The binder covers a patch of a DUF1330 domain-containing protein from Alphaproteobacteria where a tryptophan-bearing loop, a helix with exposed arginines and part of a β-sheet come together. It is a 94-residue minibinder, and it meets this surface mainly through its second helix. Every structure and outcome here is computed, and no affinity has been measured.

Target: MPVYVFGKLIVGHWDWYREYRSTTEPLVAQHGGRYLIKGGPSEKLEGDEPVGHAQVLIEFPDREAALNWYRDPAYARMIALRKKSGVITELTMIEGIPPAD

Starting binder: NNERVRTLSETVTVGGRTFYIYVKVVGNDVHVRIRNLNSGVISYISFHVSDLLDYKSLLGKFYLIHDADPDETDDELEEVIKEMIRVVKKLLGL

Computed backbone of the complex, before any changes:
Amino acid sequence: MPVYVFGKLIVGHWDWYREYRSTTEPLVAQHGGRYLIKGGPSEKLEGDEPVGHAQVLIEFPDREAALNWYRDPAYARMIALRKKSGVITELTMIEGIPPAD
Amino acid sequence: NNERVRTLSETVTVGGRTFYIYVKVVGNDVHVRIRNLNSGVISYISFHVSDLLDYKSLLGKFYLIHDADPDETDDELEEVIKEMIRVVKKLLGL
């Protein structure tokens, strides 16, 4: 059953992202994930909650793959880099609809 | 005045690749499409006009959104962003 990691970023400056992506993006692929949304333009249709400055959506084959990615020590270094930059991040793991058959 | 929409497009060459840069400005919001004519990849970036003063941040945001060819160098990507900024400034008369 696929699992989705949705990220919402509130970013003052993007100068940290070059270094962050150099490890984080290959690491997603190493754990069997793929990006479905990576900073594409967004438009609020309804609601008062901020949408953030960027959104990401990553599909993983299962919960174990997503958690193995998130807990990878290489990613821990990038989480620290991201937090040092002052970006506000929400990451949520969401289960997909089970496929028919 | 504040709802005026302005556009400009230019083709630039960076590192043997040709990019079509289309800029649309609505008020203080800048919207850019950068098409790599060699690969067909299109990158979208949007920002506030005040962000033109923060080159490193624009470059960092571009690294998020751009699906680069494997042999595109960081220097080439930086040059594309410099060209985008030039086109935006040309449209704004800066």
């Amino acid at each position: 059953m696929p699992v989705y990691v949705f990220g919402k970023l509130i970013v003052g400056h993007w100068d940290w992202y070059r270094e962050y992506r150099s490890t984080t993006e290959p690491l997603v692929a190493q754990h069997g994930g793929r990006y479905l949304i990576k900073g594409g333009p967004s438009e609020k249709l309804e609601g008062d909650e901020p949408v953030g400055h960027a959104q990401v959506l990553i599909e993983f084959p299962d919960r174990e793959a997503a958690l193995n990615w998130y807990r990878d020590p290489a990613y821990a270094r990038m989480i620290a880099l991201r937090k040092k930059s002052g970006v506000i991040t929400e990451l949520t793991m969401i289960e997909g609809i089970p496929p028919a058959d | 005045n504040n709802e005026r929409v302005r556009t400009l497009s230019e083709t630039v060459t960076v590192g043997g690749r040709t990019f079509y840069i289309y800029v649309k400005v609505v008020g203080n919001d800048v919207h850019v499409r950068i098409r790599n004519l060699n690969s067909g990849v299109i990158s979208y970036i949007s920002f506030h006009v005040s962000d033109l003063l923060d080159y490193k941040s624009l470059l960092g945001k571009f690294y998020l959104i751009h699906d680069a060819d494997p042999d595109e160098t960081d220097d080439e990507l930086e040059e594309v962003i410099k060209e985008m900024i030039r086109v935006v400034k040309k449209l704004l008369g800066l």

At the outset, binder D54 and S57 hydrogen-bond to the target loop at H13 and W14, L64 lies between that loop and the sheet, and the third helix offers acidic side chains to target R18 and R21. Substitutions are always in the binder, and each mutant is made from the running best and compared with it.

The first mutant is Y63L, in the second helix, where the tyrosine leans on target R18 and R21. It is a better predicted binder and becomes the running best. The pose shifts, and leucine reaches target Y17 as well as both arginines. A smaller side chain probably lets the two helices settle together more comfortably.

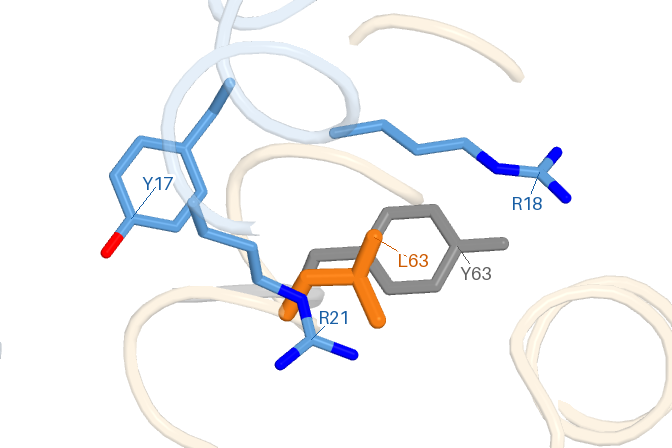
Y63L beside target Y17, R18 and R21, with the old side chain gray, the new one orange and target residues blue. Throughout, dashed lines are the polar contacts of just the one model drawn; some don't hold up in repeat predictions, and the text doesn't count them.

K61I replaces a lysine lying against target W14. This mutant comes out behind in the prediction, so lysine stays. No reliable pose emerges; perhaps the long, flexible lysine follows the indole ring in a way that β-branched isoleucine cannot.

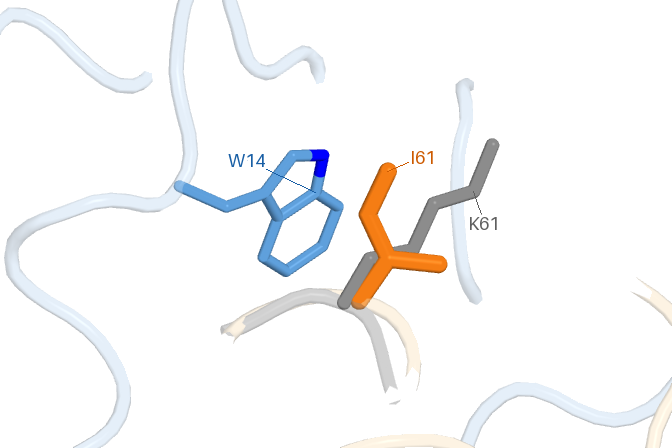
K61I with target W14.

D75A and E78M together change third-helix residues that each form a salt bridge with target R18. The predicted loss is large, and the pair is dropped. The binder can no longer be placed with confidence. Removing so much negative charge near the arginine is a plausible cause, though neither substitution can be blamed alone.

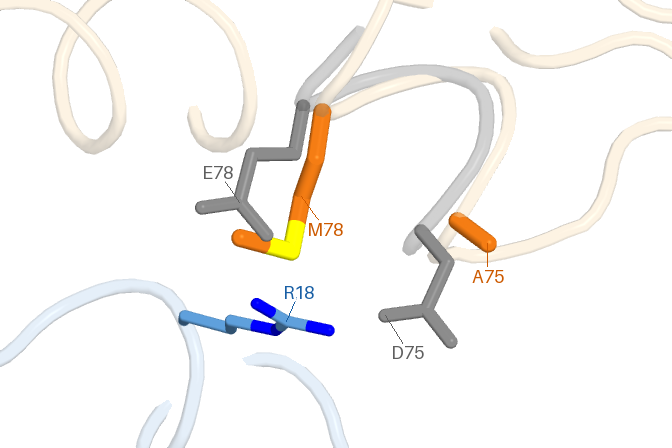
D75A and E78M near target R18, laid onto the earlier design's pose.

Next come K56E and S57N. The lysine touches target D15, while the serine contacts target H13 and W14 and hydrogen-bonds to the W14 backbone. The prediction is essentially unchanged, and the running best stands. Asparagine preserves the serine's contacts, glutamate only grazes the target, and binder D75 loses its bridge to R18. The backbone hydrogen bond may be what matters most here.

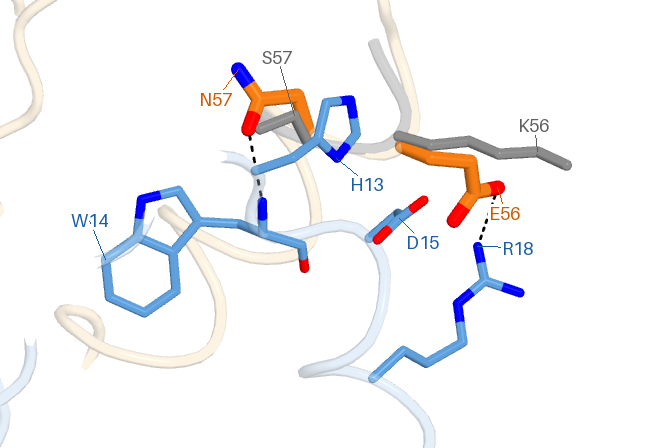
K56E and S57N with target H13, W14, D15 and R18.

L63M alters the leucine resting on target Y17, R18 and R21. It is predicted to be tolerated, without a gain, so leucine remains. Methionine touches the same residues, suggesting that either aliphatic side chain fills this space adequately.

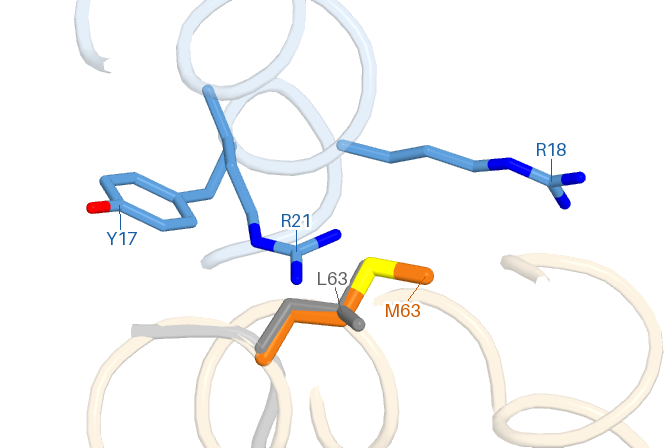
L63M with target Y17, R18 and R21.

One position along, L64F changes a leucine surrounded by target W14, Y17, K38 and G39. The substitution is predicted to stabilize the complex and is carried forward. Phenylalanine keeps those neighbours and extends to target A54 and V56 in the sheet, although binder I65 slips off G39. The ring seems to fill a hydrophobic pocket that leucine only partly occupies.

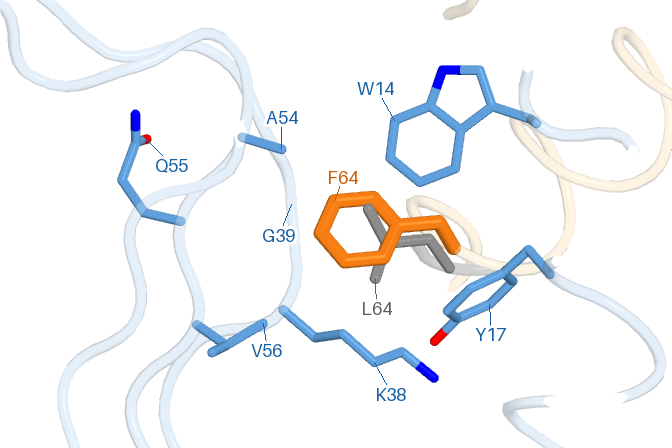
L64F among target W14, Y17, K38, G39, A54 and V56.

F64I puts isoleucine into that same pocket between loop and sheet. The result is a poorer predicted binder, and phenylalanine is retained. Contact with target A54 and V56 disappears while binder I65 returns to G39, which supports the idea that reaching the sheet is the ring's contribution.

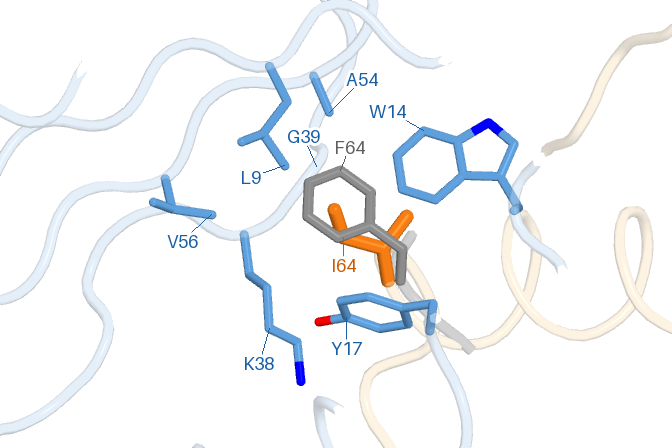
F64I among target L9, W14, Y17, K38, G39, A54 and V56.

S57I replaces the serine that touches target W14 and bonds to its backbone. It is predicted to be severely damaging and is set aside. There is no dependable pose to inspect, but an isoleucine side chain cannot make that hydrogen bond, and its bulk may crowd the loop.

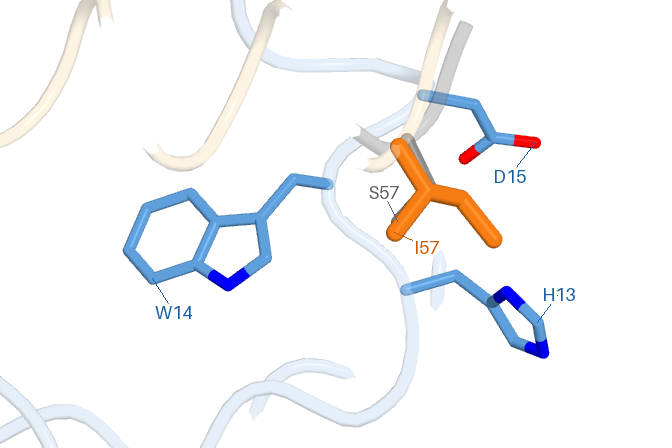
S57I near target H13, W14 and D15, laid onto the earlier design's pose.

D75E lengthens an acid paired with target R18. The mutant comes out level in the prediction, and aspartate stays. Glutamate makes no lasting contact with the target, so this particular salt bridge appears dispensable.

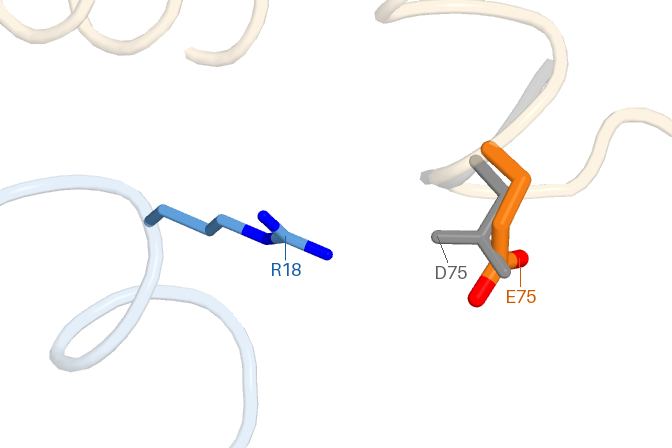
D75E with target R18.

In K56H, the lysine against target D15 becomes histidine. There is neither a predicted gain nor a loss, and the running best is unchanged. Histidine also lies against D15, consistent with an undemanding position.

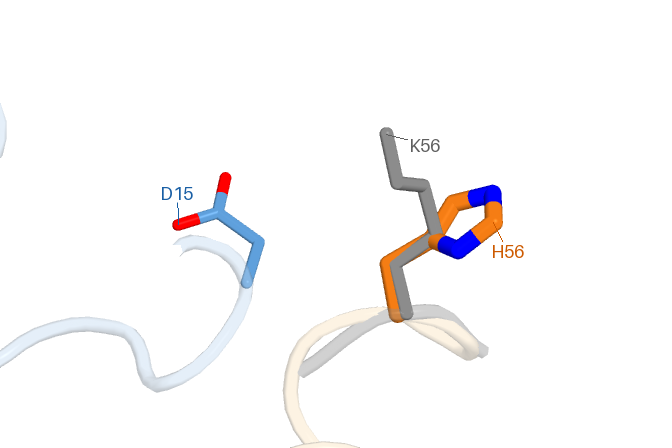
K56H with target D15.

K56H is then combined with S57R, changing both the lysine beside target D15 and the serine bonded to the W14 backbone. This mutant comes out far behind in the prediction and is discarded. It has no well-defined pose. Since K56H alone is neutral, arginine is the likely cause, probably being too long for the close approach that serine and asparagine make.

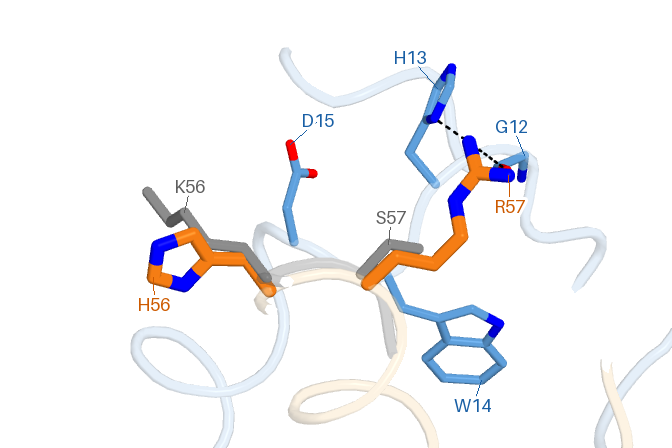
K56H and S57R with target G12, H13, W14 and D15.

D74L exchanges the third-helix aspartate that forms a salt bridge with target R21. It is predicted to destabilize the complex, so aspartate is kept. Leucine contacts target R21 and S22, but nonpolar contact apparently does not repay the lost charge pairing.

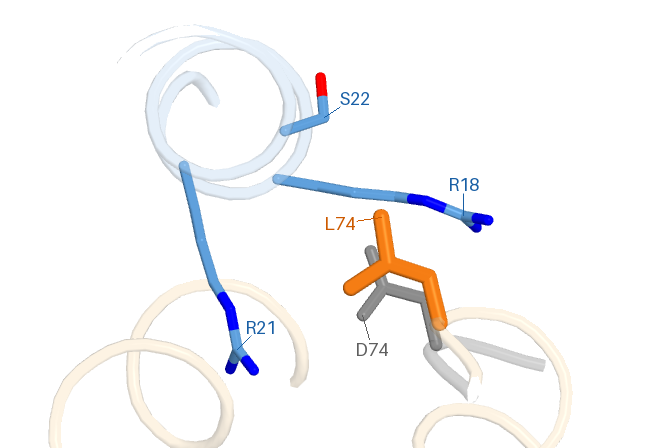
D74L with target R18, R21 and S22.

I65Y and D67Q sit where the second helix runs into a loop. The isoleucine only brushes target K38 and G40, and the aspartate has no consistent partner on the target. The predicted gain is large, and both substitutions enter the running best. Tyrosine lies against target W14 and G39, while glutamine hydrogen-bonds to the K38 backbone. The backbones of binder L63 and F64 now also bond to K38, and binder L59 meets target R18 as the D75 bridge is lost. Aromatic packing and hydrogen bonding seem to fasten the end of the helix, though the credit cannot be divided between the substitutions.

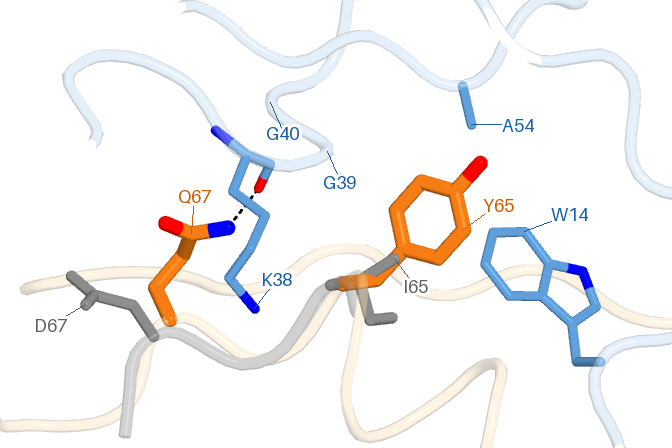
I65Y and D67Q with target W14, K38, G39, G40 and A54.

S57N with D74E changes the serine at target H13 and W14 and the aspartate paired with target R21. Predicted binding is about the same, and neither is adopted. Asparagine again holds the W14 backbone, and glutamate bridges to both R18 and R21. Each keeps the chemistry of the residue it replaces, which probably accounts for the tie.

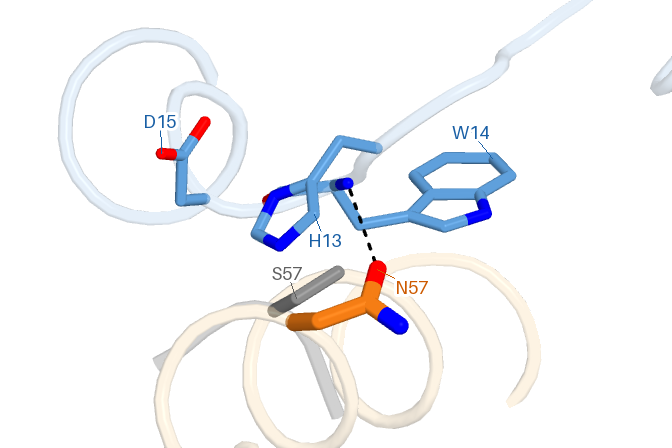
S57N with target H13, W14 and D15.

L63Y and Y65W enlarge the leucine on target Y17, R18 and R21 and the tyrosine on target W14 and G39. This is a much poorer predicted binder, and the running best holds. Y63 keeps the leucine's contacts and W65 adds target G40 and A54, but the binder F64 backbone loses its hydrogen bond to K38. The extra bulk may unseat the helix end despite touching more of the target.

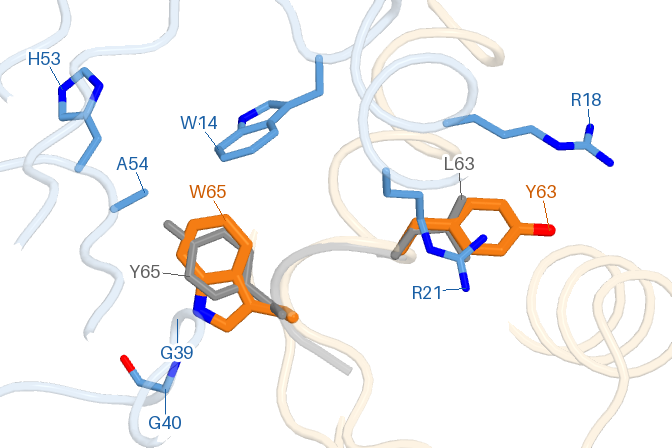
L63Y and Y65W with target W14, R18, R21, G39, G40 and A54.

L63F and Y65F put phenylalanine at those same sites, facing the target helix and W14 respectively. The pair brings a predicted loss and is not kept. Both positions retain their partners, so the contacts do not explain the result. A ring at 63 may be unfavorable, as Y63L suggests, but the missing hydroxyl at 65 could also contribute.

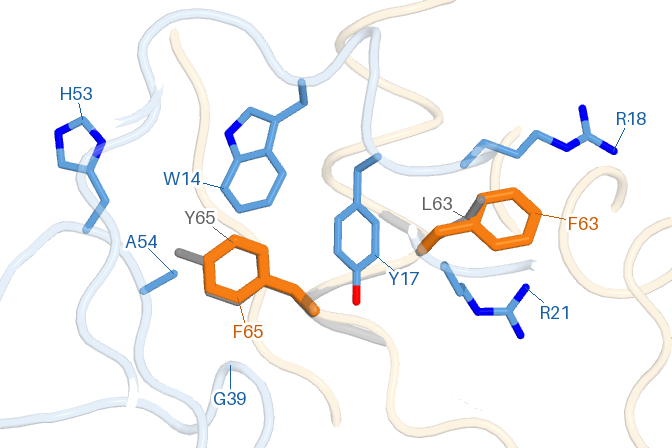
L63F and Y65F with target W14, Y17, R18, R21 and G39.

The best design overall carries Y63L, L64F, I65Y and D67Q. It is a far better predicted binder than the start, and its interface is modelled with confidence.

Final binder: NNERVRTLSETVTVGGRTFYIYVKVVGNDVHVRIRNLNSGVISYISFHVSDLLDYKSLLGKFLFYHQADPDETDDELEEVIKEMIRVVKKLLGL

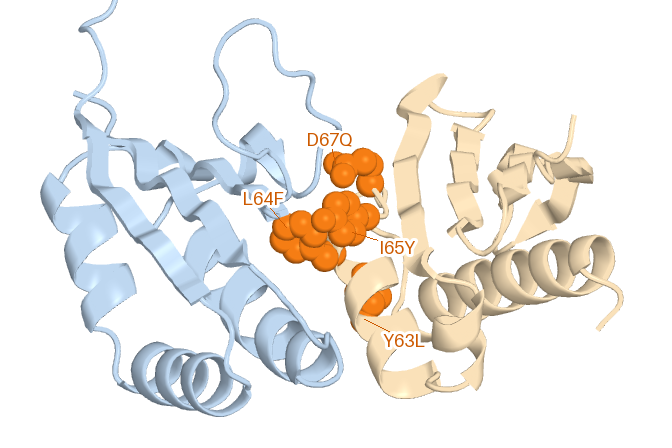
The whole final complex, with the target pale blue, the binder pale orange and side chains that differ from the start as orange spheres.

Against this target, the predictions favor a helix anchored by phenylalanine at binder position 64, reaching past target W14 and Y17 to A54 and V56. Beside it they prefer leucine or methionine at 63, and tyrosine at 65 together with glutamine at 67, with hydrogen bonds from the helix end to target K38. They also favor a small hydrogen-bonding residue, serine or asparagine, at 57 for the W14 backbone, lysine at 61 against W14, and an acid at 74 facing target R21. Positions 56 and 75 appear more forgiving.

The predictions argue against isoleucine or arginine at 57, isoleucine at 61 or 64, leucine at 74, and removing the acids at 75 and 78 together. They also disfavor an aromatic residue at 63 combined with tryptophan or phenylalanine at 65, even when the side chains keep all their partners.